The binder covers a patch of helices and loops on a putative SixA phosphohistidine phosphatase from Geobacteraceae. The patch offers exposed nonpolar side chains, a histidine and a glutamine, with a pair of arginines on one side and a stretch of accessible backbone on another.

Target sequence: MIIHIVRHAEAIERSPLIPEEHRFLTRRGRRRFRQAAKSLDTLGIQPDIILTSPLVRSVQTADILAEKLRYKRELAVSGTLAPGFRPEALEDLLKTNPQAREIVLVGHEPDFGLLVQTLLGEQEPCALPKGGAISFKRGFDGGEATFLQMVTGSGKIITSRSKALDRLQNDGR

Starting minibinder, 68 residues: MVSKKKIKLTGLSAQITPVIFGEGDTKPSKHLGKSVRKAVKKFKKKHAGKSKEEKLAIFNKLVKKALS

Modelled complex:
């Protein structure tokens, strides 16, 4: 199974005019994530399912990716991916999609940083950059996974595990 | 848990808020479902010519009403 973990792109700051769940991507965030999505397309990523947090900024990020990948299905909105997601919930998401061989998860920090830390078997905290993605190959046994690549929020492709880890542990870039 | 009503409202918001704030007049997404696409087209048509502030106020009323 291949798992792509995507942090939503840059969103507007908090505003009394916009409910928190409806904070949307900035123009810059959309522009930069289109570059990251282009890199994911170049890598040949073809998900069976795209799962997204229900928050607007996450849905928008997933939608940009779906368009770039020429994804043919509707986005699957999952409350499990909302802020408060825990790595233990990953198994439940995989079990509810037993036929999927390649999955995209779109969601939030710091939740996804903890998931990434767990999948890498790392002792130090990890954080994805805004609009960044990291990909793993994982068996059904759970636990450790094989790093495939990272794409930064600006679309740089990193295939070296040590370089990706440096970015994840030193400012998420 | 996230209700079907909240999911539909989030989908509508994802398509309307960039239009209000000038992210461009993108076509409704193919990936959020027919009901969301219809709602986006209706909102744009009904409120064409209104200011950004007016459209935002209308949308925020819809969100607040749905959450109450």
């Amino acid at each position: 199974m291949i798992i792509h973990i995507v942090r939503h792109a840059e969103a507007i700051e908090r505003s009394p005019l916009i409910p928190e769940e409806h904070r949307f991507l900035t123009r810059r965030g959309r522009r930069r994530f289109r570059q990251a999505a282009k890199s994911l397309d170049t890598l040949g990523i073809q998900p069976d399912i795209i799962l997204t947090s229900p928050l607007v900024r996450s849905v928008q990020t997933a939608d940009i990716l779906a368009e770039k990948l020429r994804y043919k299905r509707e986005l699957a909105v999952s409350g499990t991916l909302a802020p408060g997601f825990r790595p233990e919930a990953l198994e439940d998401l995989l079990k509810t999609n037993p036929q999927a061989r390649e999955i995209v998860l779109v969601g939030h920090e710091p939740d996804f940083g903890l998931l990434v830390q767990t999948l890498l078997g790392e002792q130090e905290p990890c954080a994805l950059p805004k609009g960044g993605a990291i990909s793993f190959k994982r068996g059904f046994d759970g636990g450790e996974a094989t790093f495939l690549q990272m794409v930064t929020g600006s679309g740089k492709i990193i295939t070296s595990r040590s370089k990706a880890l440096d970015r994840l542990q030193n400012d998420g870039r | 848990m996230v209700s079907k009503k909240k999911i539909k409202l989030t989908g509508l918001s994802a398509q309307i808020t960039p239009v209000i704030f000038g992210e461009g007049d993108t076509k409704p997404s193919k990936h959020l479902g027919k009901s969301v696409r219809k709602a986006v087209k209706k909102f744009k048509k009904k409120h064409a010519g209104k200011s950004k502030e007016e459209k935002l106020a209308i949308f925020n009323k819809l969100v607040k009403k749905a959450l109450s």

Every structure and effect described here comes from a computed prediction of the interface, not from measurement. Substitutions are always in the binder, and each mutant is compared with its parent, the best design so far.

The first mutant, E23V, gives a large predicted loss. In the parent, this loop glutamate forms a salt bridge with target R30 and a hydrogen bond to the backbone of target R27. Valine's side chain can do neither, which may be why the mutant has no reliable placement on the target.

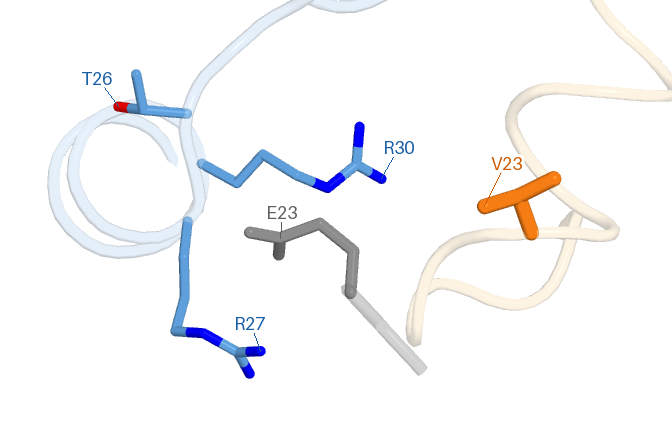
E23V overlaid on the parent's pose, with the old side chain gray, the new one orange, and target T26, R27 and R30 blue. Here and below, any dashes link polar atoms that lie close in one sampled model; a bond that most other predictions lack is treated as absent in the text.

P28T is strongly disfavored by the calculation, and the binding mode becomes uncertain. This loop proline has no consistent target contact, so contacts do not explain the result. Its ring restricts the backbone and may help shape the loop.

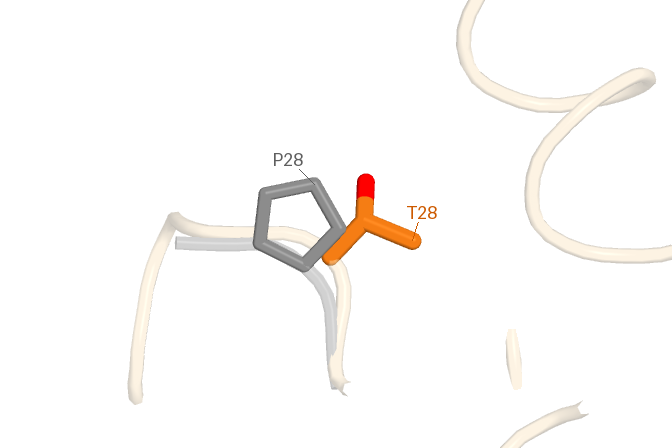
P28T, with no target residue near enough to show.

With L9A/H31K, predicted affinity is much lower and no dependable complex emerges. Binder L9, in helix 1, rests against target H22. Binder H31, in the loop, nestles among target A66, Y71 and L75 and hydrogen bonds to the backbone of the last two. Alanine shortens one side chain and lysine replaces a flat ring with a flexible chain; either could be responsible.

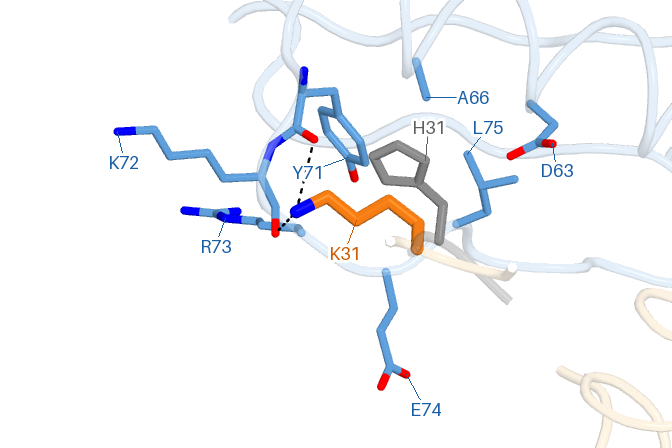
H31K beside target D63, A66, Y71, K72, R73, E74 and L75.

S13L/G33R is computed to be highly unfavorable, leaving the binder's position unresolved. In helix 1, S13 hydrogen bonds to target H22, while loop residue G33 only grazes target E74. Leucine removes a hydroxyl and adds bulk, and arginine reduces backbone freedom, but their effects cannot be separated.

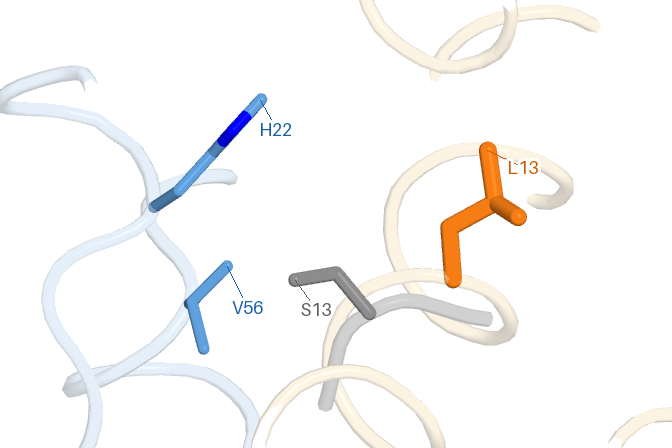
S13L beside target H22 and V56.

P18V brings a large predicted loss and an uncertain pose. The proline, in helix 1, makes only glancing contact with target R30 and Q60, too little to account for the result. Valine may be a poor match for these polar neighbors.

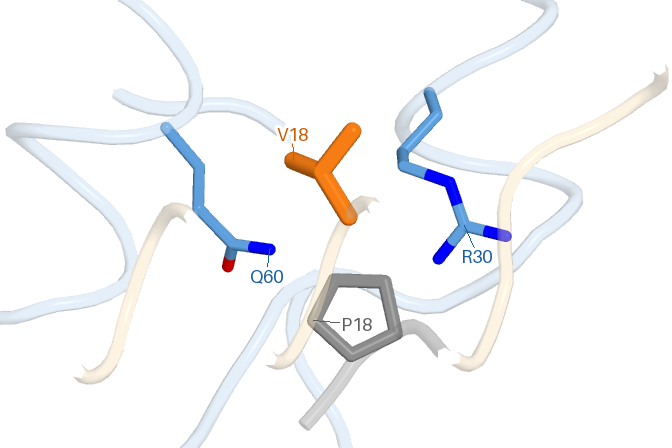
P18V near target R30 and Q60.

For A14H, predicted affinity is far lower. This helix 1 alanine lies against target V59 and Q60, and its backbone hydrogen bonds to Q60. The mutant finds no convincing fit, suggesting that a ring cannot occupy the space that holds a methyl group.

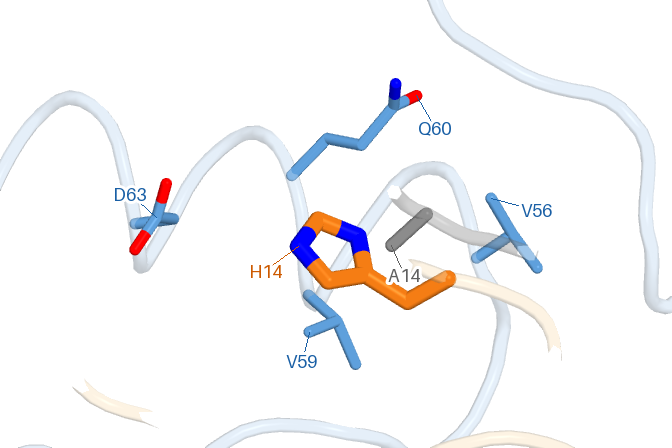
A14H among target V56, V59, Q60 and D63.

N60I is favored by the calculation and becomes the parent. The asparagine in helix 3 merely brushes target L17 and I18, whereas isoleucine packs against I18, plausibly a better match for that nonpolar spot. Elsewhere, binder S13 meets target V56. Target R27 also trades its hydrogen bonds with binder G22 and E23 for one to the binder's F21 backbone and a salt bridge with E23.

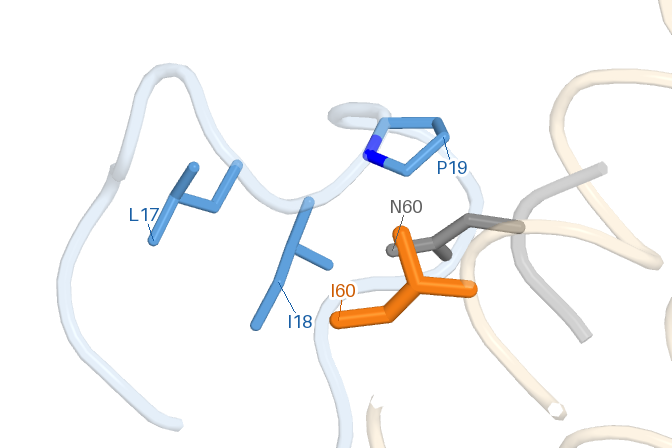
N60I beside target L17, I18 and P19.

I7K produces a predicted loss. Both side chains reach from helix 1 to target V77, but the mutant loses the links from binder F21 and E23 to target R27. A branched hydrocarbon probably suits the valine better than a flexible, charged chain does.

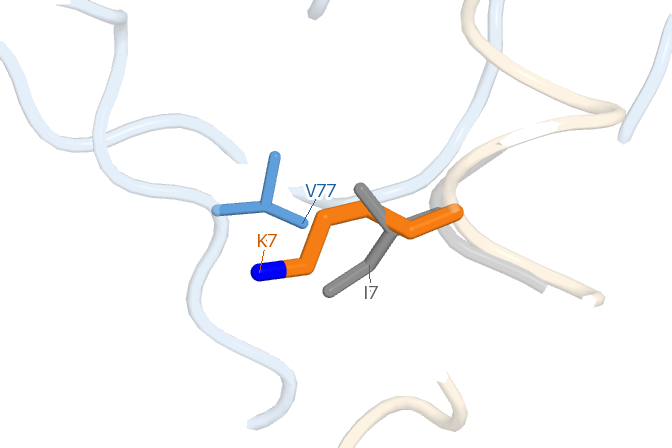
I7K next to target V77.

A57E is computed to be unfavorable. Neither residue at this helix 3 position keeps contact with the target, so the interface offers no direct explanation.

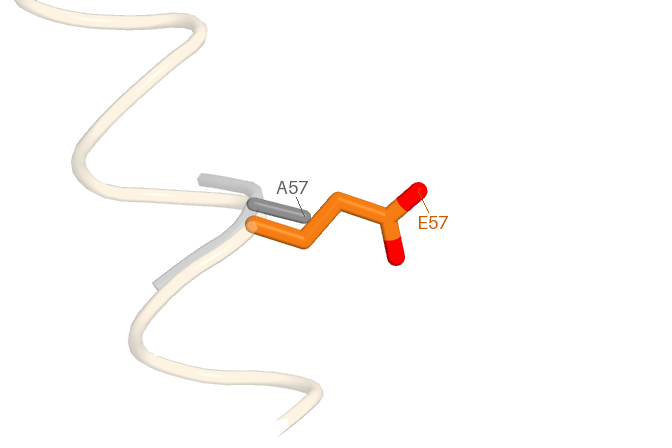
A57E, with no target residue in drawing range.

A14Q is heavily disfavored by the calculation. The alanine's close fit against target V59 and its backbone hydrogen bond to target Q60 give way to an unreliable pose. With both histidine and glutamine faring badly, limited room is the likely cause.

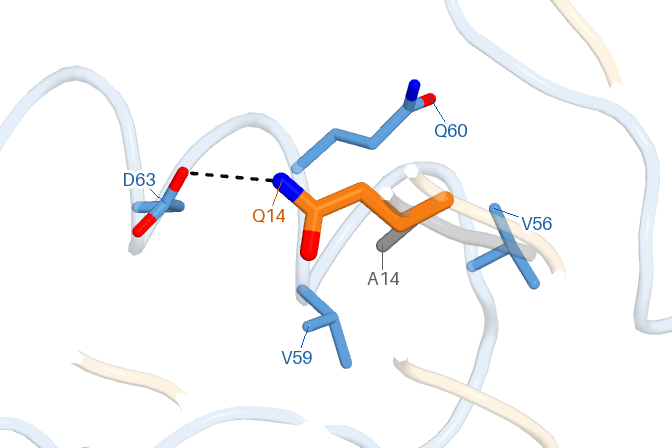
A14Q among target V56, V59, Q60 and D63.

G33R/L67T gives a large predicted loss, with no well-defined complex. Binder L67, in helix 3, covers target P19, and the smaller, more polar threonine may do so less well. However, G33R, near target E74, also appeared in an earlier losing pair, so the blame cannot be assigned.

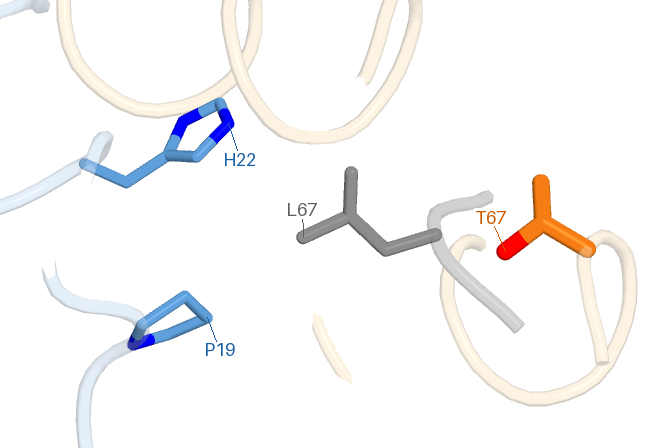
L67T overlaid on the parent's pose, near target P19 and H22.

Predicted affinity is lower for E23A. Glutamate in this parent forms salt bridges with target R27 and R30, while alanine scarcely reaches either. Together with the valine mutant, this points to the value of a negative charge facing the arginines.

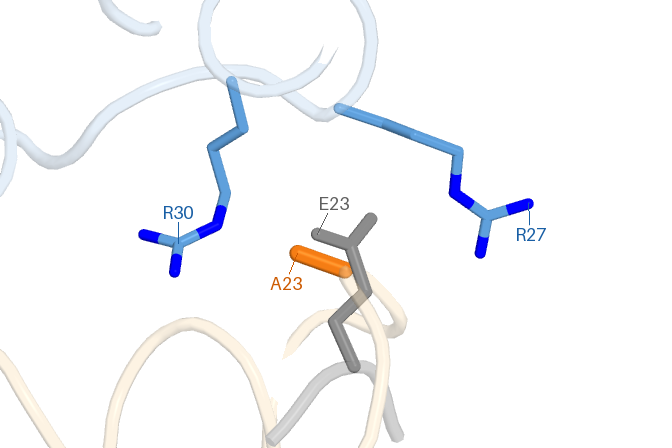
E23A near target R27 and R30, with the parent overlaid on the mutant's pose.

G11K yields a predicted gain and is carried forward alongside N60I. The glycine has no regular target partner, and lysine only skims target L75 and V77. Binder T10 picks up contact with target H22, while binder S13 and V63 lose contact with target V56 and P19, respectively. These shifts explain little; replacing a flexible glycine may instead steady helix 1.

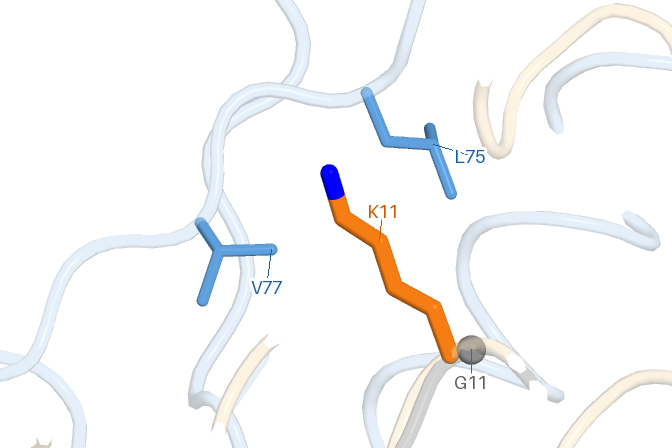
G11K near target L75 and V77.

G33E/L62E is computed to be very unfavorable, and the binder can no longer be placed with confidence. Binder G33 lies at the fringe of target E74, and L62 in helix 3 has no lasting target contact. Charge repulsion, a strained loop or a disturbed binder fold could each contribute.

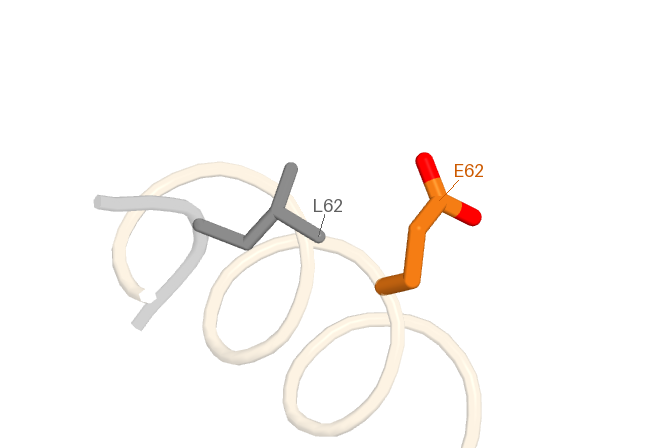
L62E overlaid on the parent's pose, with no target residue close enough to draw.

K4E leaves predicted affinity essentially unchanged, and the parent is kept. Neither side chain, early in helix 1, engages the target steadily, which may explain why reversing the charge matters so little. Binder S13 regains target V56 as binder T10 loses target H22.

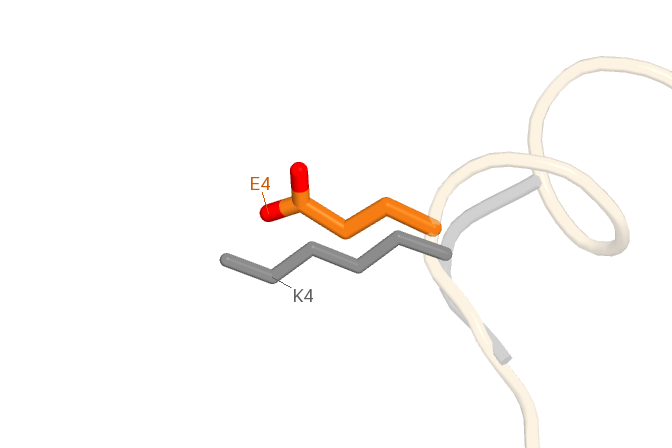
K4E, with no target residue close enough to appear.

L32Y results in a large predicted loss. The loop leucine sits lightly against target V59, D63 and L75; tyrosine presses against all of them and hydrogen bonds to D63. The added contacts do not explain the loss, though accommodating the larger ring might strain the loop. More contact need not mean a better design.

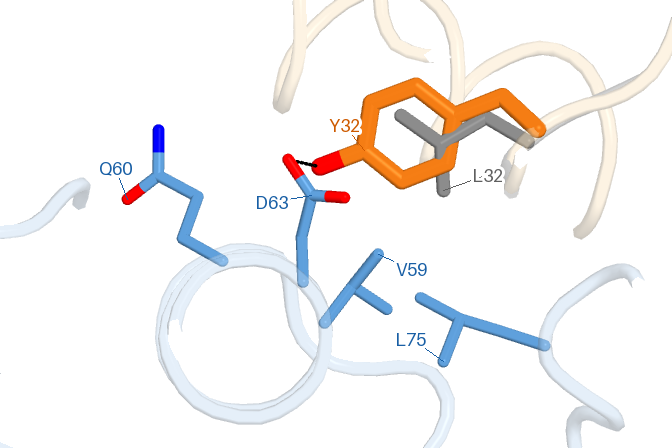
L32Y among target V59, Q60, D63 and L75.

P18D/F21Q is favored by the calculation, and both helix 1 substitutions are kept. Aspartate retains the contact that proline makes with target R30 in this parent and adds a salt bridge. Glutamine preserves phenylalanine's contact with target F24 and its backbone hydrogen bond to target R27, and adds a hydrogen bond to the backbone of target L25. Binder T10 and E23 stop packing against target H22 and R27, respectively. The new polar pairings plausibly outweigh these losses, although neither substitution is tested alone.

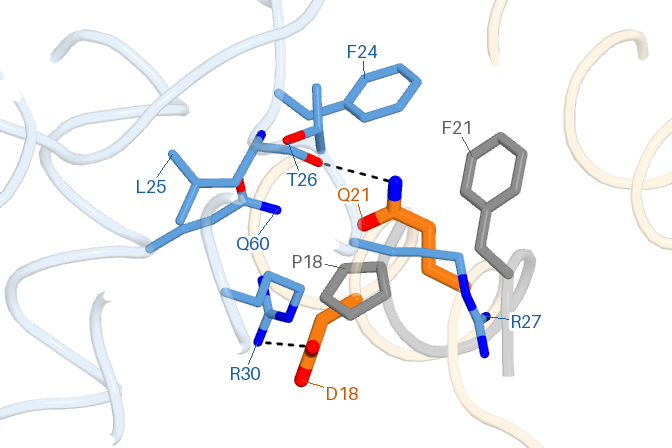
P18D/F21Q beside target F24, L25, T26, R27, R30 and Q60.

The best design overall is G11K/P18D/F21Q/N60I, with a confidently modelled interface and a large predicted gain over the start.

Final sequence: MVSKKKIKLTKLSAQITDVIQGEGDTKPSKHLGKSVRKAVKKFKKKHAGKSKEEKLAIFIKLVKKALS

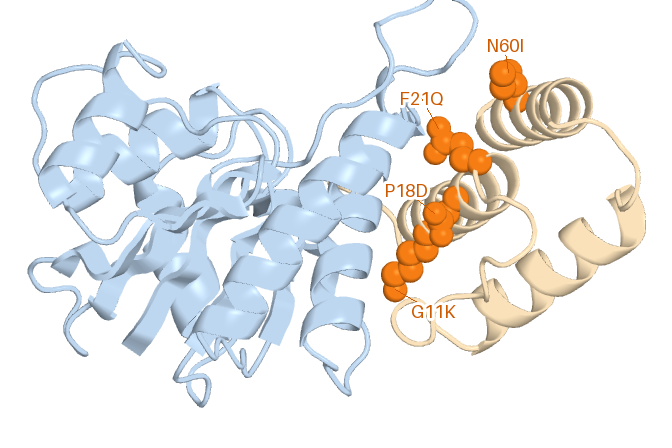
The final complex, with the target pale blue, the binder pale orange and the substituted side chains as orange spheres.

Against this target, the predictions favor a binder whose first helix lies close to the surface, with a small alanine at 14 against target V59 and Q60 and a nonpolar side chain at 7 on target V77. Binder T10, S13 and T17 supply hydrogen bonds along this helix. Acidic residues at binder positions 18 and 23 complement target R30 and R27, and glutamine at 21 reaches the nearby target backbone, though 18 and 21 are supported only as a pair. Lysine is preferred to glycine at binder position 11.

In the loop, the favored design keeps P28, leucine at 32, and H31 bonded to the target backbone. On helix 3, nonpolar I60, V63 and L67 cover target I18, H22 and P19. The predictions argue against extra bulk at binder positions 14 and 32, valine at 18, loss of the acid at 23, lysine at 7 and glutamate at 57. Changes at binder positions 9, 13, 31, 33, 62 and 67 also call for caution, although their predicted losses come only from paired substitutions.